Nanobody mutants against DNA damage-inducible protein I

The starting design is a nanobody (VHH) that sits across helices and strands of its target, DNA damage-inducible protein I from Budviciaceae. All structures and outcomes here are computed predictions, untested by experiment.

Starting design: QVQLVESGGGLVQAGGSLRLSCTASGRTSRIFEMAWFRQAPGKEREFLATVYVKNDDTYYMDSVKGRFTISRDKGKNTVYLQMDSLKPEDTAVYYCTAAKNILSIGPYWGQGTQVTVSS

Target: MRVEITIDKRNQKQLPSDGLAVVENELQERLSKKYPGTGIRVRFSSATSISVTGGSKDQSAAVNKIVEQMFEESEEWMSN

Folding the sequences together gives this model.
Amino acid sequence: MRVEITIDKRNQKQLPSDGLAVVENELQERLSKKYPGTGIRVRFSSATSISVTGGSKDQSAAVNKIVEQMFEESEEWMSN
Amino acid sequence: QVQLVESGGGLVQAGGSLRLSCTASGRTSRIFEMAWFRQAPGKEREFLATVYVKNDDTYYMDSVKGRFTISRDKGKNTVYLQMDSLKPEDTAVYYCTAAKNILSIGPYWGQGTQVTVSS
């Protein structure tokens, strides 16, 4: 299973300088027990997207929900 | 749970100026950014500018940079779009948005305000 997150580049300066790695590490932590071995990529782009491939529809829906929850909770894990 | 109301649209001659306002109400805590989009008839919605609530940083698309200015009233959950040197091509419905996350996913949208620039 693979997860790709693109972050709208307009928000780049609002992230810490290692912000892409911080996002990747947090998602790795949240997926590690249920979905070990999931490939994760985070990059900037002209549009925000979440793409989950290589899983069942139920797995993809669950991972999308985890990603959405993670970003709603960003104050808890995205420190300076 | 966030309501956005735009105002200040109208008819203006080319070369003129207009100031749009947008006020957020409801559960306005933890807003990450407030932004302006527009949609001309028969075209897709276009991002224009944003202001980030935490630090008041701004970001502009090149098409409007230097002509449009986004600003915020820190005490009133209000964002403004000052539009100068208006062109007929700026004719559109202008929308205010608010997002509560750093992805800017699932923003709240206002109903829009019409701006018409006559030649």

Numbering runs sequentially along each chain rather than by an antibody scheme. The binder's CDR1 and CDR2 gather around the polar target residues R10, N11 and Q14, while CDR3 also covers a largely hydrophobic target patch that includes I7, L15, I50, F71 and M78. All mutations are in the binder, and each mutant is compared with the parent, the best design so far.

1. Swapped into the parent, E to P at position 33 and S to Q at position 104 are predicted to impair binding severely. E33 forms a salt bridge with target R10, and S104 hydrogen-bonds to target R10 and N11. The mutant cannot be placed reliably. Proline removes the charge and glutamine may be too long for serine's space, so either could be responsible.

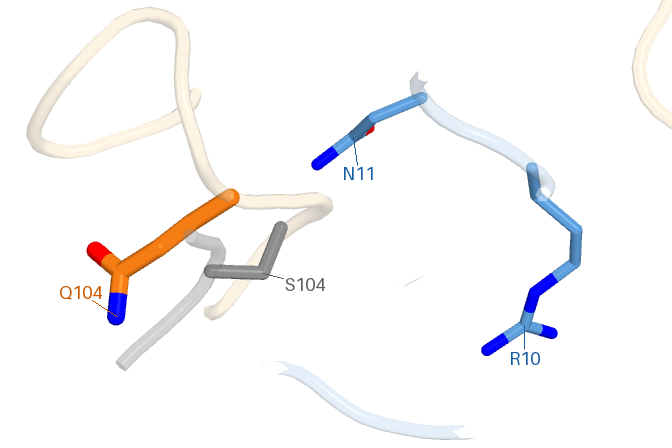
S to Q at position 104 beside target R10 and N11, with the old side chain gray, the new one orange and target residues blue. Each close-up shows one of several predicted models, with close polar atoms joined by dashes; the text goes by what most predictions agree on, which may be fewer bonds.

2. Given Y to F at position 52 and N to D at position 55, predicted binding drops sharply. Y52 hydrogen-bonds to target N11 and the backbone of target R10, and N55 to target Q14. Phenylalanine lacks the hydroxyl, while aspartate gives up a donor and adds a negative charge near binder D57. With no dependable model of the complex, the effects cannot be separated.

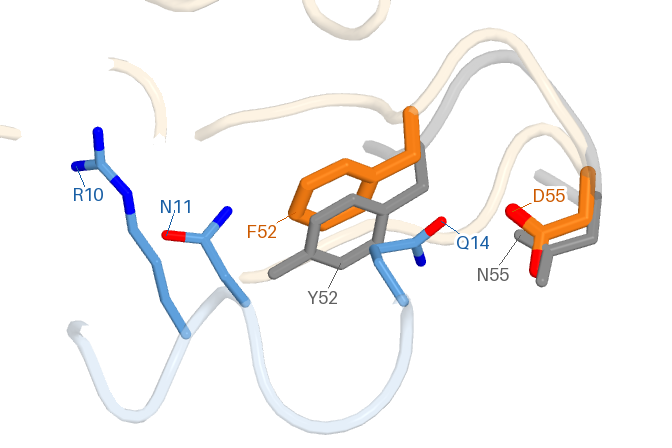
Y to F at position 52 and N to D at position 55, with target R10, N11 and Q14.

3. Computed affinity following N to R at position 55 and Y to P at position 59 turns out far lower. In the parent, N55 bonds to target Q14 and Y59 rests against target R10; the mutant's placement is uncertain. Arginine may be too long to keep the bond, and proline may distort the binder's strand as well as removing the ring.

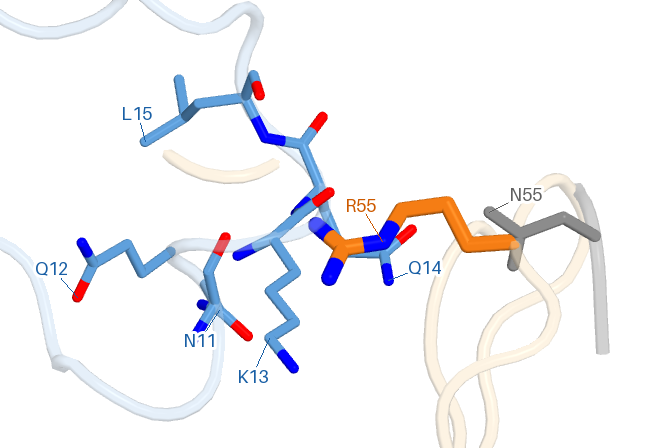
N to R at position 55, laid onto the parent's pose near target N11 through L15.

4. The short version for F to L at position 32 and L to F at position 103: likely no change in predicted binding. Position 32 leaves target N11 and Q14 for target E75. L103 lies against target I7, T48 and F71, whereas F103 keeps I7 and F71 and reaches target L15, V23, S74, W77 and M78. The patch seems to have room for a ring, but the wider contact brings no net gain, and the parent stays.

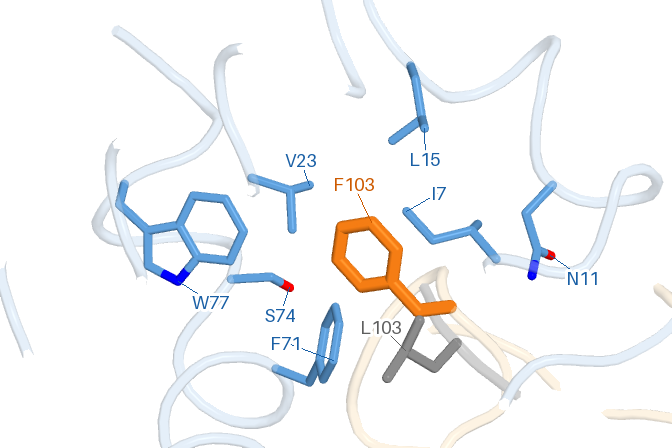
L to F at position 103 among target I7, L15, V23, F71 and W77.

5. Introduced into the parent, R to N at position 30 and Y to E at position 52 greatly weaken modelled binding. R30 only grazes target E75, while Y52 engages target R10, N11 and Q14. No convincing bound arrangement emerges. Trading that central ring for a carboxylate is the likelier cause, though it is not isolated.

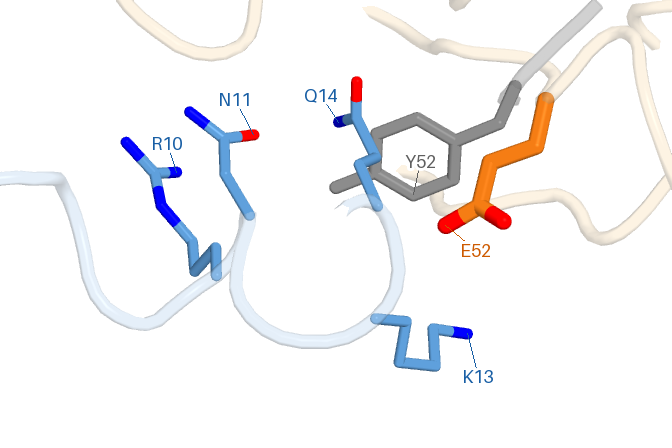
Y to E at position 52, with target R10, N11, K13 and Q14.

6. With I to M at position 102 and L to F at position 103, expected binding stays about level. I102 touches target L15, F71 and M78. M102 instead lies along target N11, Q14 and L15, while F103 spreads over target I7, V23, F71, S74, W77 and M78. The two neighbors may simply be redistributing the same surface. Neither mutation is kept.

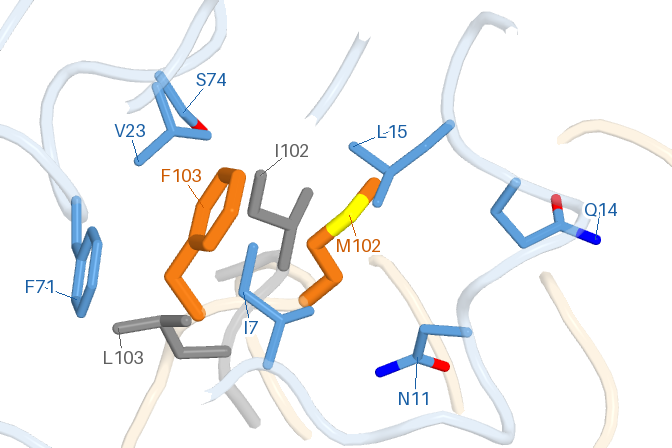
I to M at position 102 and L to F at position 103, with target I7, N11, Q14, L15 and F71.

7. Predicted affinity after I to M at position 102 and I to Q at position 105 comes out higher. M102 keeps isoleucine's contacts with target L15, F71 and M78 and adds target I7, although the backbone hydrogen bond to target N11 goes. I105 sat against target T48 and I50, which Q105 only brushes, and binder L103 loses its contact with target I7 and its backbone bond to target T48. Flexible methionine may fit the patch better, but the contacts do not clearly explain the gain. This mutant becomes the parent.

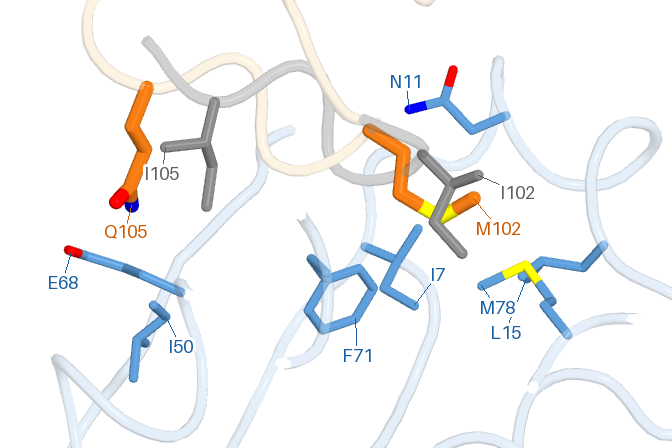
I to M at position 102 and I to Q at position 105, with target I7, L15, I50, F71 and M78.

8. In short, F to I at position 32 with N to K at position 55 is predicted to bind far worse. F32 covers target N11 and Q14, and N55 bonds to that same Q14. The mutant has no trustworthy position on the target. Branched isoleucine may substitute poorly for a flat ring, and long, charged lysine for a short amide.

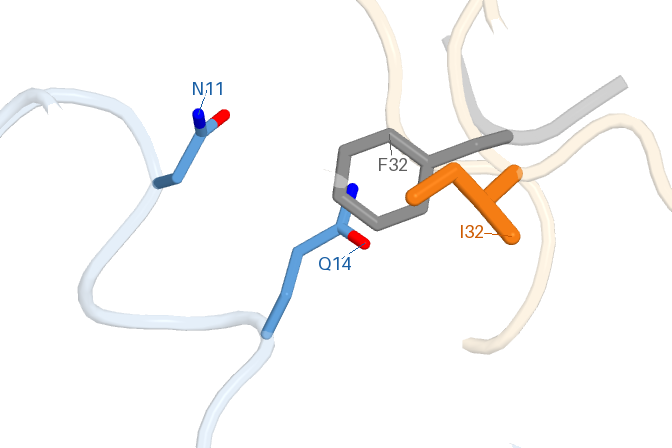
F to I at position 32 beside target N11 and Q14.

9. Placed in the parent, N to Y at position 55 and Y to L at position 59 impair computed binding. Y55 loses asparagine's hydrogen bond to target Q14 and finds no lasting partner, while L59 still leans on target R10 as tyrosine did. The lost bond is a plausible cause, although leucine may also support the arginine less well than a ring does.

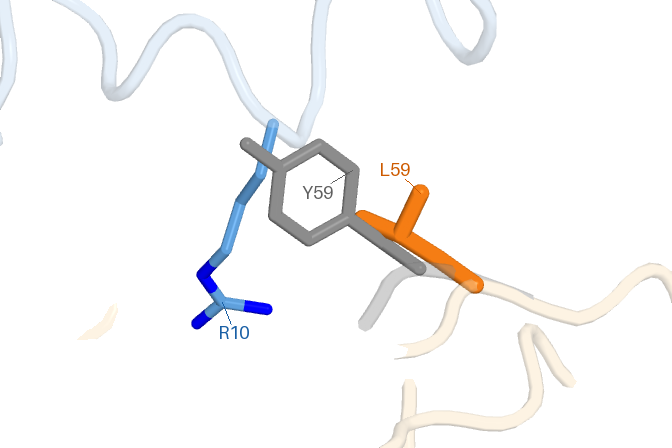
Y to L at position 59 beside target R10.

10. Given Y to L at position 52 and Y to E at position 59, modelled binding falls steeply. Both tyrosines meet target R10, and Y52 also contacts target N11 and Q14. The mutant's contacts cannot be assigned. Glutamate might seem a good partner for arginine, but any attraction apparently fails to make up for removing both rings.

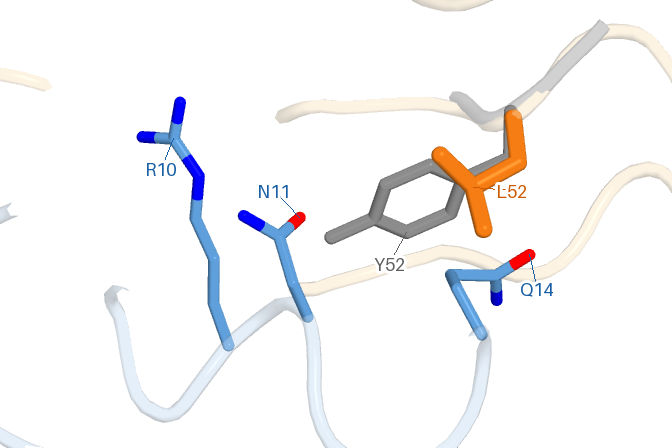
Y to L at position 52, overlaid on the parent's pose with target R10, N11 and Q14.

11. Expected affinity following F to Y at position 32 and N to H at position 101 turns out higher. F32 only lay against target N11 and Q14, whereas Y32 hydrogen-bonds to N11. H101 keeps asparagine's contact with target F71 and also touches and hydrogen-bonds to target E68. Each new side chain combines a ring with a polar group, and either may supply the gain. Both are carried forward.

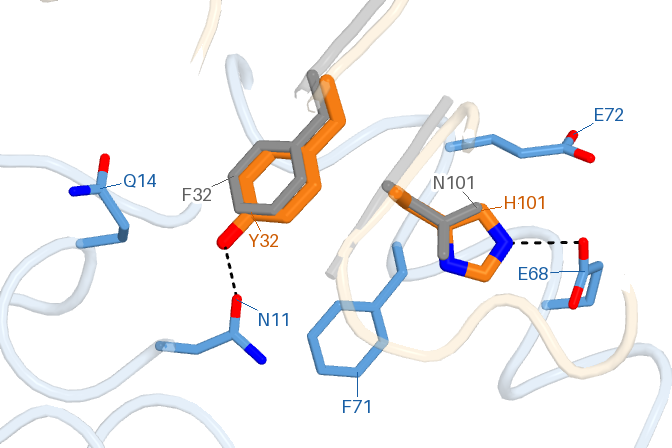
F to Y at position 32 and N to H at position 101, with target N11, Q14, E68 and F71.

12. The short version for R to K at position 30 and L to K at position 103: much worse predicted binding. In this parent R30 forms a salt bridge with target E75, and L103 nestles among target I5, I7, T48, I50 and F71. No reliable complex is found. Position 30 keeps its charge, so the cost of burying lysine at 103 is the more probable explanation.

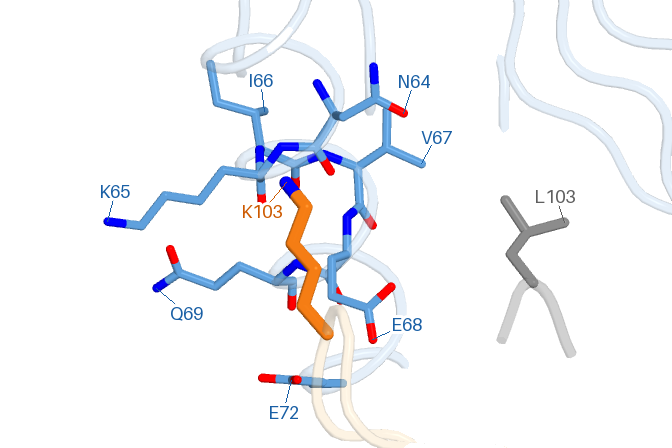
L to K at position 103, laid onto the parent's pose, with target N64 through Q69 and E72.

13. Swapped into the parent, T to D at position 50 and N to K at position 55 strongly impair predicted binding. Binder T50 scarcely reaches target R10; D50 forms a salt bridge with it, but binder E33 loses its own. K55 bonds to the backbone of target K13 in place of target Q14. The new polar contacts thus replace existing ones, perhaps with poorer geometry, though this hardly explains so large a loss.

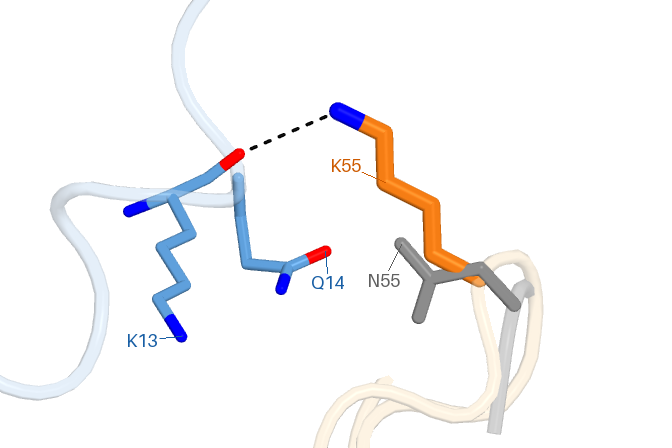
N to K at position 55, with target K13 and Q14.

14. With H to N at position 101 and M to I at position 102, computed binding drops a long way. H101 holds target E68 and F71, and M102 spans target I7, N11, L15, F71 and M78. Restoring the starting residues leaves no well-defined binding mode, which suggests that this version of CDR3 depends on at least one of the newer side chains.

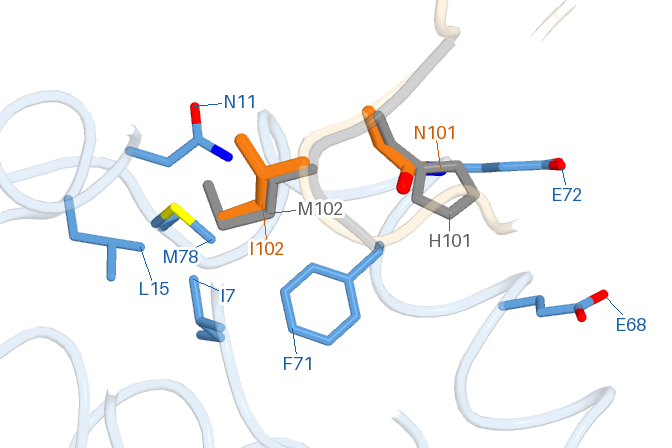
H to N at position 101 and M to I at position 102, with target I7, L15, E68, F71 and M78.

15. Modelled affinity after Y to H at position 52 and D to T at position 57 is much lower. Y52 bonds to target R10 and N11 and lies against target Q14, to which D57 hydrogen-bonds. Where the mutant sits is unclear. Histidine's smaller, more polar ring may cover this surface poorly, and threonine may fall short of the glutamine.

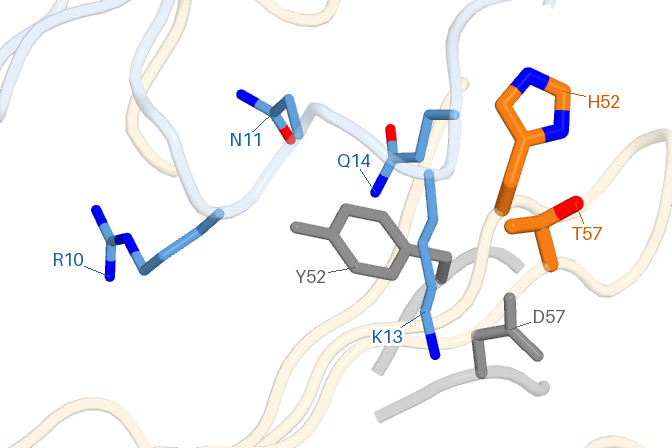
Y to H at position 52 and D to T at position 57, with target R10, N11, K13 and Q14.

16. In brief, Y to F at position 52 with L to M at position 103 is predicted to bind better. F52 gives up tyrosine's hydrogen bonds but sits against target R10, N11 and Q14. M103 meets the same target residues as leucine, I5, I7, T48, I50 and F71, possibly fitting them more closely. Binder Y32 also gains contact with target Q14, and binder H101 with target E72. Neither mutation can be credited alone, and both are kept. The hydroxyl is dispensable here, which casts suspicion on D55 in mutant 2, although that parent differed.

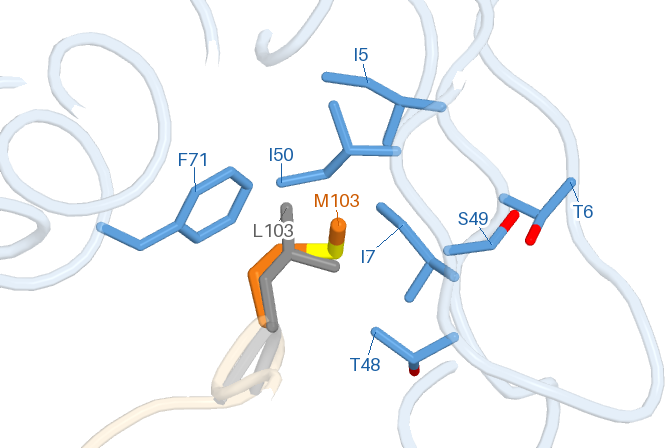
L to M at position 103 among target I5, I7, T48, I50 and F71.

17. Introduced into the parent, Y to K at position 32 and Y to L at position 59 are expected to weaken binding greatly. Y32 bonds to target N11 and touches target Q14, while Y59 supports target R10. The mutant cannot be positioned with any certainty. Both rings are gone, and lysine's positive charge may be unwelcome near that arginine. The parent is retained.

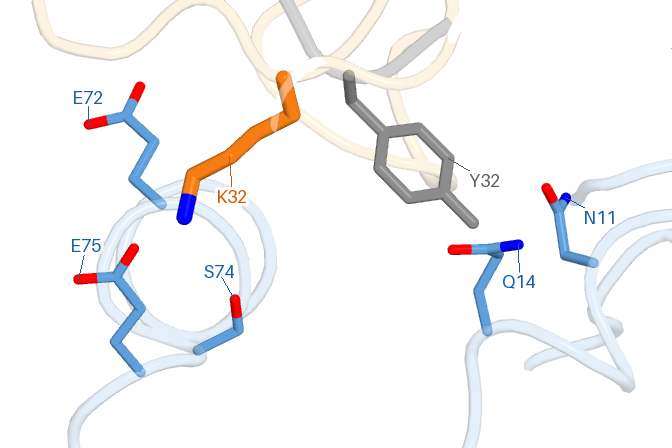
Y to K at position 32, with target N11, Q14, E72, S74 and E75.

The best design overall is mutant 16: QVQLVESGGGLVQAGGSLRLSCTASGRTSRIYEMAWFRQAPGKEREFLATVFVKNDDTYYMDSVKGRFTISRDKGKNTVYLQMDSLKPEDTAVYYCTAAKHMMSQGPYWGQGTQVTVSS

It differs from the start by carrying Y32, F52, H101, M102, M103 and Q105. It is predicted to bind far better than the starting design, with moderate confidence in the modelled interface.

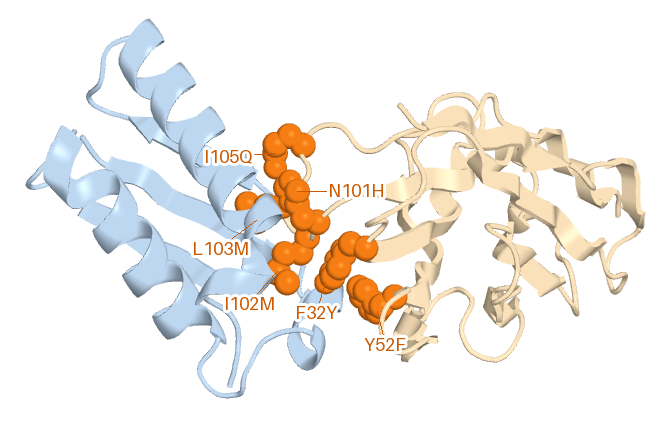
The whole final complex, with the target pale blue, the binder pale orange and side chains that differ from the start as orange spheres.

Around target R10, N11 and Q14, the predictions favor aromatic rings supported by short polar side chains. Binder E33 pairs with the arginine while binder F47, T50 and Y59 lie against it. Binder positions 32 and 52 do best with tyrosine and phenylalanine respectively, and binder N55 and D57 hydrogen-bond to target Q14. On the hydrophobic patch around target I7 and F71, the favored design has flexible, nonpolar methionines at binder positions 102 and 103, with a histidine at 101 reaching target E68 and a glutamine tolerated at 105.

Because the mutations come in pairs, the cautions are inferences. The predictions disfavor replacing binder N55, putting nonaromatic residues at 32, 52 or 59, introducing proline at contact positions, placing a charge at 103, and adding an acid that competes with binder E33 for target R10.